Client: The target is a thioesterase domain-containing protein from Betaproteobacteria.

Target sequence: MKHLQAELAQPKQDFFGTHIPLMQHLGLQTVSSTEQEVITFLPWQACNANSRADVHGGTLMAILDFTLSAAARAQRPGSGMATIDMNSQFLLPARGDVWFKAQCLYLEGDTAYCEGGGYDEKERLLVKAAATFRVVRGS

Starting nanobody: EVQLVESGGGLVQPGRSLTLSCAASGSITRFDTMGWYRQAPGKQRELVAAIVFSSKRYADSVKGRFTISRDNAKNSIYLQMNSLRPEDTALYYCARVTFGRNPGIYWGQGTQVTVSS

Here is the predicted structure of the unmutated complex.
């Protein structure tokens, strides 16, 4: 049986069809990718934590950069995305596993704008981000 | 080990409704990805509907007719199938995807839905 991108996601090393060593190193698991929404999952690991045992803000930003860019790529398959800017707001501590959701809200020409956030198991918003990307040739 | 048991299939006339149920033997969380697949004779298994985190997804052929729902207190998901058509005839499977340390896919045995006059 061949699984399509719209099927129930399995954890994979290809990160929606792209090899990304940093996401593999951080332990990110991909959940689903559609034109409407991208979802990723980060299990808590001590190596990704800050001094308070919360998921490090830098780790959350790295995952958000990938997850938001994947939302843009879902609308332009085969293209790469180069981050122009990203703004993040850290609202609550990430004390465990984190679910991430992102949407591409605008994509014209070679510019994409995406928004997303990270949520705990109770769906509380822990961190949010907005980013712009330049659409580039696929790698 | 998680076991999934489907129920609610049967023979129905076109235009009628059925509700499928899938009970899990272990606790499910609102973050588990669960869904319904179907397989008609001679065809590949296809996704019908899924709950992924807080989002619901449907195959194009069932949008507006089928509704997936979850009841965490009963460790169950449901598929409400309205306005059934002969082409909905299939063996319907429940599936659960787990994440974290023990990622995997779990399948039920299936429940038959037959839509004919």

Consultant: All the structures and binding outcomes here are computer predictions, not measurements.

Client: What does Arg57Asp do in the nanobody's CDR2?

Consultant: Arg57 hydrogen-bonds to target Ser32 and rests against Thr34. Predicted affinity rises with the substitution, and this candidate becomes the working design. Asp57 lies against target Leu4, while binder Leu47 reaches target Leu4 and Leu8, and binder Tyr37 bonds to target Glu7. The gain may owe more to these framework contacts than to aspartate itself.

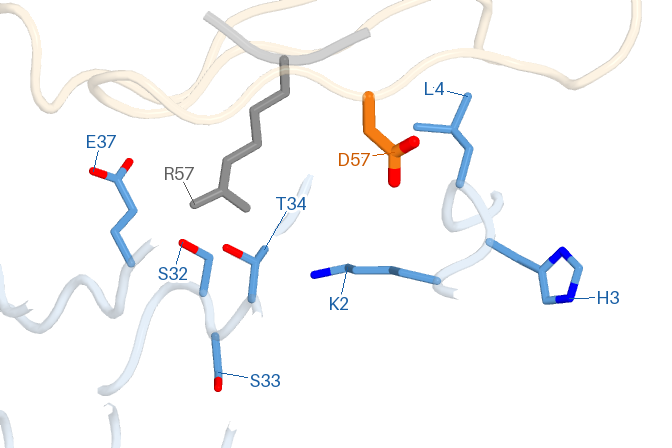
Arg57Asp near target Leu4, Ser32 and Thr34, with the old side chain gray, the new one orange and target residues blue. Throughout, dashed lines are the polar contacts of just the one model drawn; some don't hold up in repeat predictions, and the text doesn't count them.

Client: And Phe53Tyr + Phe99Leu?

Consultant: Phe53 in CDR2 touches target Ile39 and Lys101; Phe99 in CDR3 covers target Pro11, Val31, Phe41 and Trp99. Predicted binding is improved, so both substitutions carry forward. The binder shifts, Tyr53 adds target Glu37, and Leu99 keeps only target Phe41. A hydroxyl may suit the charged neighbors of position 53, but neither substitution can be credited alone.

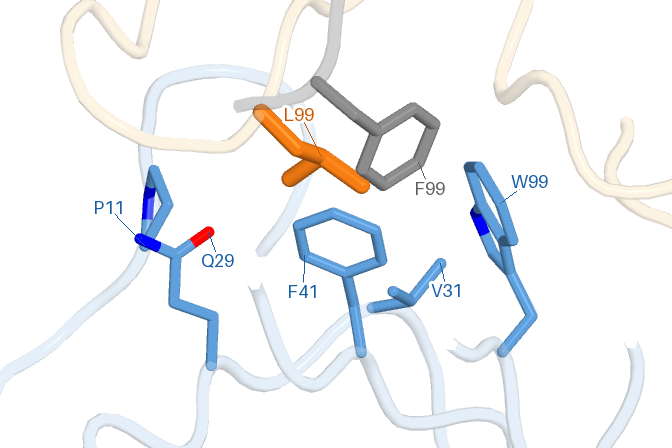
Phe99Leu beside target Pro11, Val31, Phe41 and Trp99.

Client: What about Arg30Lys in CDR1?

Consultant: Arg30 meets target Glu123 through packing, a salt bridge and a backbone hydrogen bond. Predicted affinity falls, and arginine stays. Lysine makes the same interactions, so the contacts don't explain the loss.

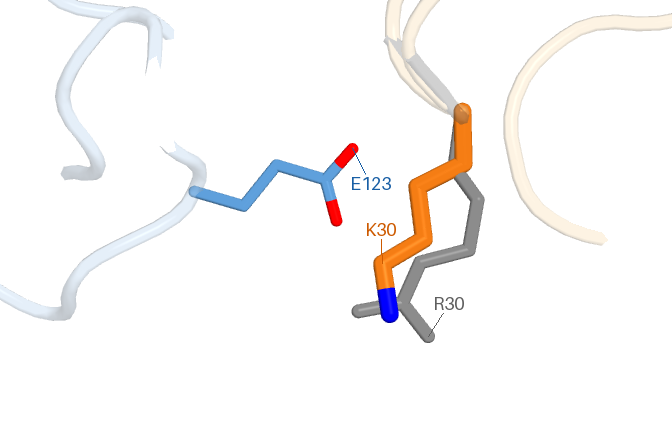
Arg30Lys beside target Glu123.

Client: How does Thr33Pro fare in that loop?

Consultant: Thr33 only grazes target Leu4, Leu8 and Val31. Predicted affinity rises sharply, and proline joins the working design. Pro33 sits against target Ala9 in a shifted pose, where binder Tyr37 regains hydrogen bonds to target Glu7 and the Leu8 backbone that the double substitution had removed. Proline restricts the backbone, which may hold CDR1 in a shape that seats the framework better.

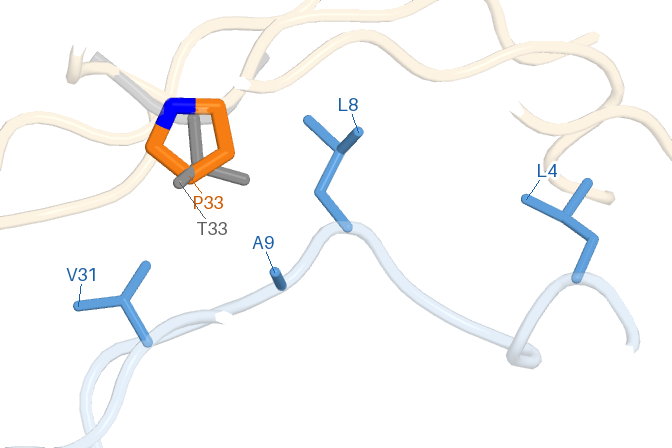
Thr33Pro among target Leu4, Leu8, Ala9 and Val31.

Client: What happens with Phe31His, also in CDR1?

Consultant: Phe31 nestles against target Ile39, Trp99, Tyr119 and Glu123. Predicted binding is greatly reduced, so phenylalanine remains. The binder moves, and His31 bonds to the backbone of target Glu121 but loses Ile39 and Tyr119. A smaller, polar ring probably covers this largely hydrophobic patch poorly.

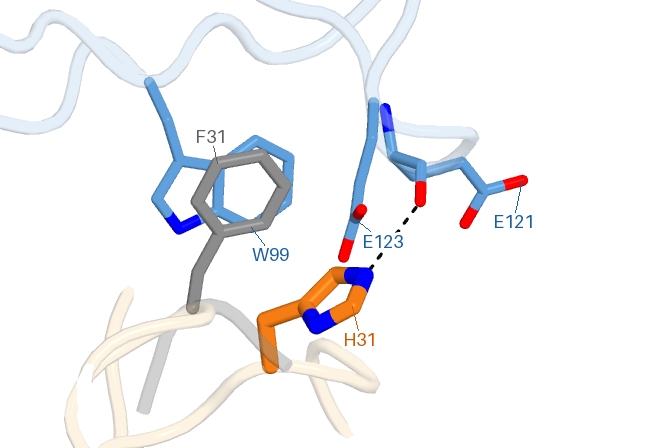
Phe31His near target Trp99, Glu121 and Glu123, with the old binder laid onto the new pose.

Client: And Ala95Glu, at the base of CDR3?

Consultant: Ala95 lightly brushes target Leu8. The substitution is predicted to be damaging and is set aside. Glu95 hardly reaches target Gln5, and the pose changes. Binder Arg101 gains a salt bridge to target Glu121, but binder Tyr37 loses its bonds to target Glu7 and Leu8. A long, charged side chain seems to fit badly here.

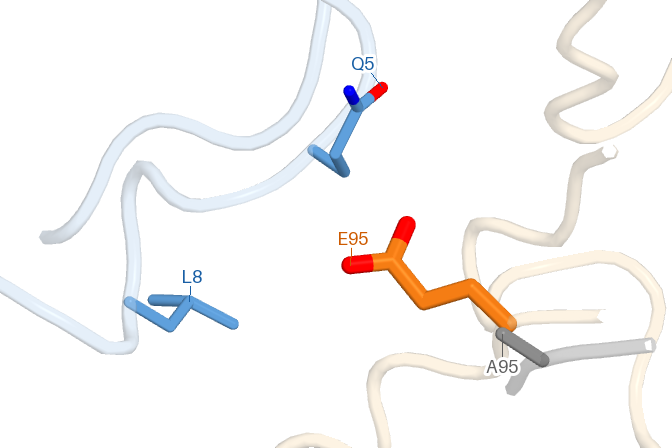
Ala95Glu near target Gln5 and Leu8.

Client: What does Ser55Asp do in CDR2?

Consultant: Ser55 hydrogen-bonds to target Thr34 and Glu37. Predicted affinity falls steeply, so serine is kept. Asp55 still bonds to Thr34 but no longer to Glu37, and the binder shifts. Placing a negative charge beside that glutamate likely turns an attraction into a repulsion.

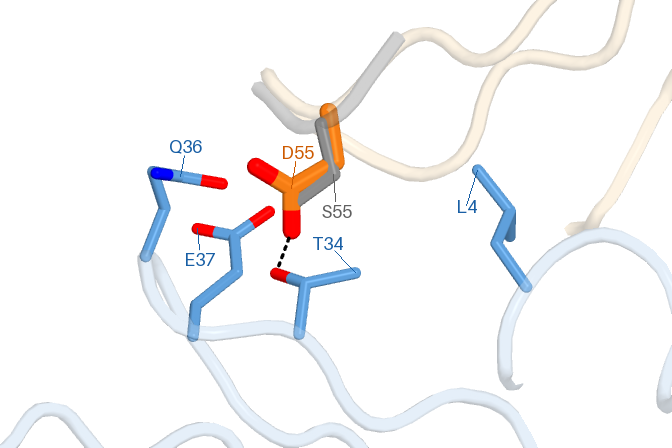
Ser55Asp beside target Thr34 and Glu37.

Client: How about Ser55Asn?

Consultant: This replaces the same serine, bonded to target Thr34 and Glu37. Predicted binding is reduced, and the working design stands. Asn55 bonds to target Ser32, Thr34 and the Glu37 backbone, but doesn't reproduce serine's bonds to Glu37. Being neutral may make it less costly than aspartate, though a small hydroxyl appears to fit better.

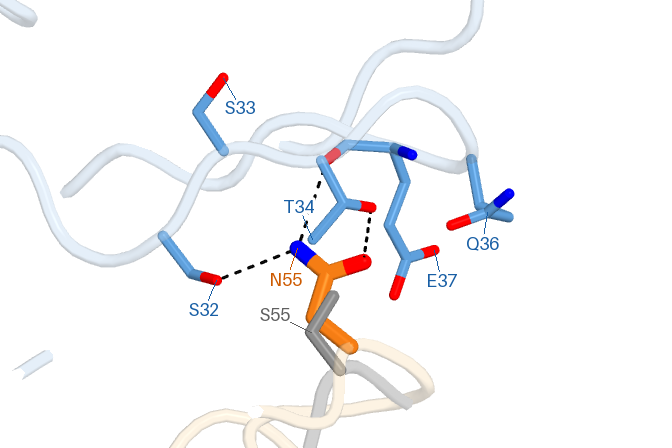
Ser55Asn beside target Ser32, Thr34 and Glu37.

Client: And next door, Ser54Arg?

Consultant: Ser54 bonds to target Glu37 through both its side chain and its backbone. Arginine is predicted to be very damaging and isn't adopted. It forms a salt bridge with Glu37 but approaches the target's positive Lys101, and binder Ser55 loses its backbone bond to Glu37. The salt bridge probably cannot repay the repulsion and the lost hydrogen bonds.

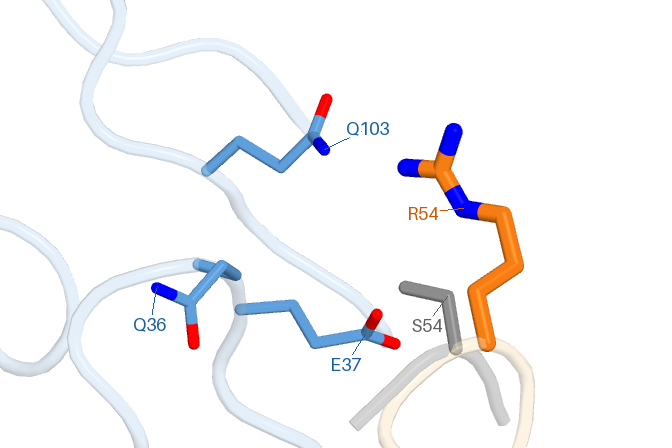
Ser54Arg near target Gln36, Glu37 and Gln103.

Client: What comes of Ala95Gly?

Consultant: Alanine's methyl group makes only glancing contact with target Leu8. Predicted affinity falls a long way, so alanine stays. Gly95 has no stable target contact, and the repositioned binder loses its Pro33 contact with target Ala9 and its Tyr37 contacts with target Glu7. Considering the glutamate result too, alanine may support the loop's base without crowding it.

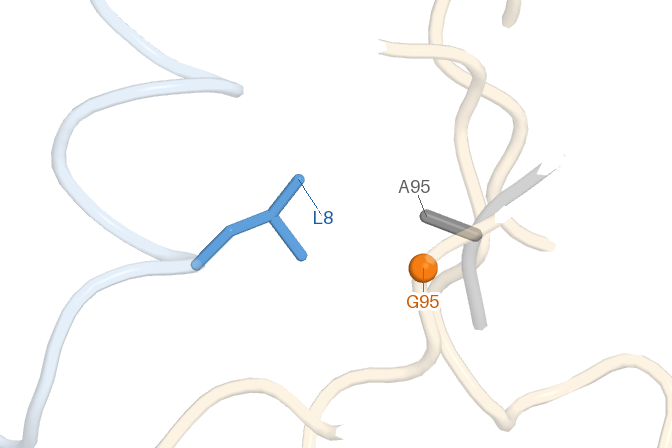
Ala95Gly near target Leu8.

Client: What about Ser55Asp + Leu99Tyr?

Consultant: Ser55 bonds to target Thr34 and Glu37, and Leu99 now touches target Pro11, Val31, Phe41 and Trp99. Predicted binding is strongly reduced, and neither is kept. Tyr99 touches the same residues as leucine, while Asp55 again puts its charge beside Glu37. Aspartate alone carries a large predicted penalty, so this candidate says little about tyrosine.

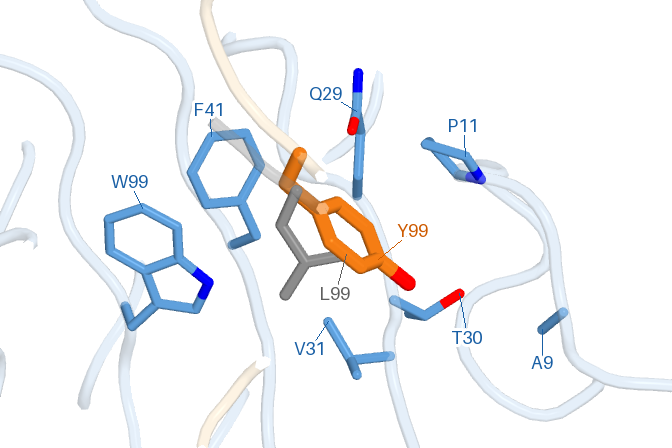
Leu99Tyr among target Pro11, Val31, Phe41 and Trp99.

Client: How does Val97Lys do in CDR3?

Consultant: Val97 leans on target Leu8 and Gln10. Predicted affinity falls, leaving valine in place. Lys97 keeps Leu8 and bonds to the backbone of target Glu7, but the pose moves and binder Tyr37 loses its hold on Glu7. The long, charged chain may disturb more than its new bond contributes.

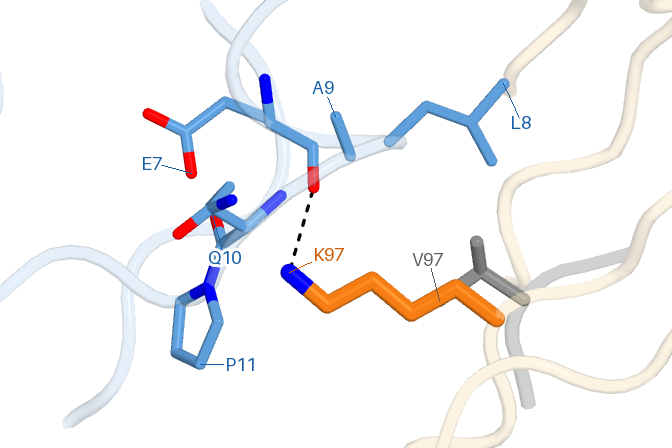
Val97Lys beside target Glu7, Leu8 and Gln10.

Client: And Tyr53Arg + Asp57Gly?

Consultant: Tyr53 lies across target Glu37, Ile39 and Lys101, and Asp57 touches target Leu4. The pair is predicted to be highly damaging and is dropped. No reliable binding arrangement emerges, so there are no new contacts to interpret. Arginine might repel Lys101, or glycine might loosen CDR2, but their effects can't be separated.

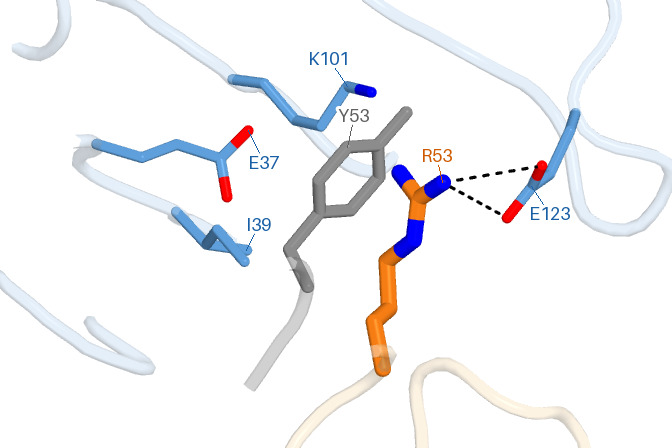
Tyr53Arg with target Glu37, Ile39 and Lys101.

Client: What does Val97Ala change?

Consultant: It trims the valine that contacts target Leu8 and Gln10. Predicted binding is reduced, so valine is retained. Ala97 reaches only Leu8, although binder Ile105 picks up target Gln10. Together with the lysine result, this suggests that a medium-sized hydrophobic side chain suits the site.

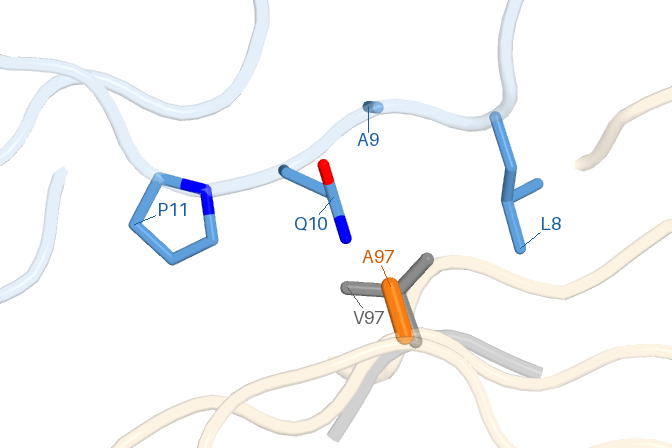
Val97Ala beside target Leu8 and Gln10.

Client: What about reverting with Asp57Arg?

Consultant: Asp57 rests against target Leu4. Predicted binding is essentially unchanged, and the working design keeps aspartate. Arg57 just skims target Glu7, while binder Val52 gains target Ser32. Aspartate's earlier advantage therefore seems to depend on context, perhaps because binder Tyr37 now bonds to Glu7 with either residue present.

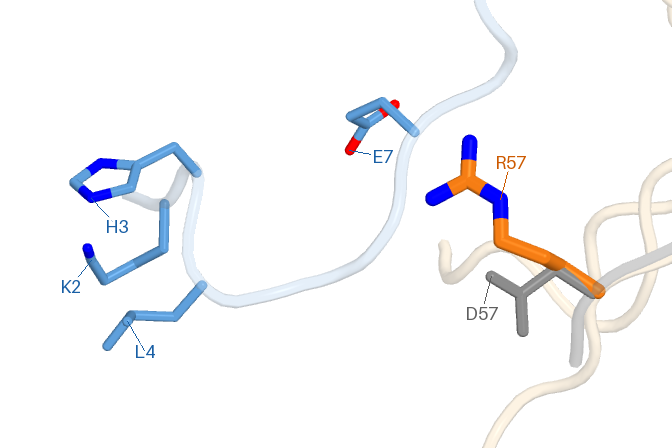
Asp57Arg near target Leu4 and Glu7.

Client: And Ser55Asn + Leu99Tyr?

Consultant: Ser55 engages target Thr34 and Glu37, while Leu99 covers target Pro11, Val31, Phe41 and Trp99. Predicted affinity falls sharply, and neither carries forward. Asn55 adds a bond to target Ser32, but Tyr99 lacks the contact with target Trp99. The loss exceeds that of asparagine alone, suggesting that the bulkier tyrosine is a liability, at least in this pairing.

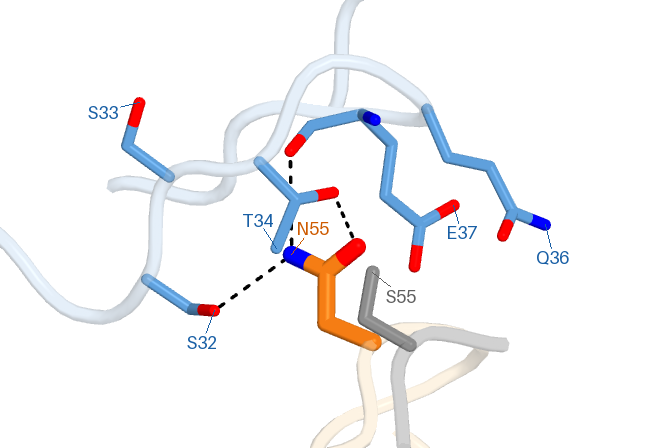
Ser55Asn near target Ser32, Thr34 and Glu37.

Client: How does Phe31Met fare?

Consultant: Phe31 sits against target Ile39, Trp99, Tyr119 and Glu123. Methionine is predicted to be severely damaging, so phenylalanine stays. Met31 keeps target Trp99 and Tyr119 and adds Lys101, but loses Ile39 and Glu123. With histidine also disfavored, the patch seems to need a side chain that is both aromatic and hydrophobic.

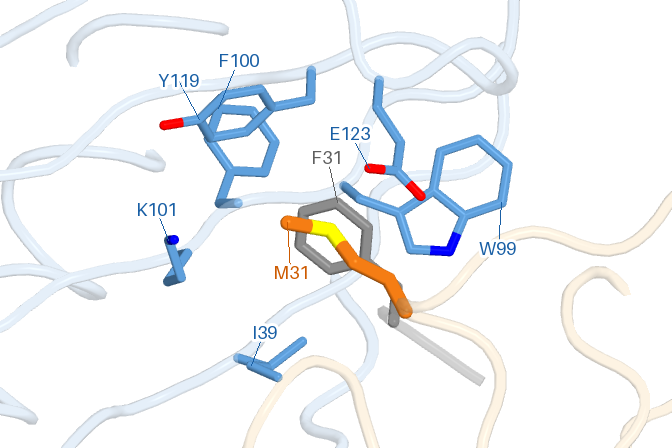
Phe31Met among target Ile39, Trp99, Lys101 and Tyr119.

Client: Which candidate ranks highest overall?

Consultant: The one carrying Thr33Pro + Phe53Tyr + Arg57Asp + Phe99Leu. Its predicted binding is greatly improved over the start, and its interface is modelled with confidence.

Its sequence: EVQLVESGGGLVQPGRSLTLSCAASGSITRFDPMGWYRQAPGKQRELVAAIVYSSKDYADSVKGRFTISRDNAKNSIYLQMNSLRPEDTALYYCARVTLGRNPGIYWGQGTQVTVSS

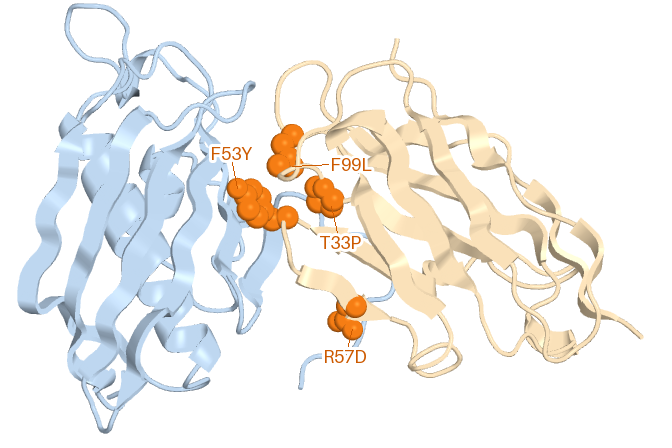
The whole final complex, with the target pale blue, the binder pale orange and side chains that differ from the start as orange spheres.

Client: So what does this target want from a binder?

Consultant: On the target's strands, the predictions favor the binder's Phe31 ring against Ile39, Trp99 and Tyr119, and small hydroxyls at binder positions 54 and 55 bonded to target Glu37. Binder Tyr53 and Leu99 are favored as a pair, meeting target Ile39 and Phe41 respectively. At binder position 30, arginine is preferred to lysine opposite target Glu123.

Along the target's N-terminal loop, they favor binder Pro33, Ala95 and Val97, compact nonpolar residues that appear to keep binder Tyr37 bonded to target Glu7 and Leu8. Binder position 57 accepts either aspartate or arginine in this setting.

They argue against charge or extra bulk at binder positions 54 and 55, histidine or methionine at 31, and shrinking or charging 95 or 97. A new hydrogen bond or salt bridge is generally a poor predicted trade when it displaces these contacts.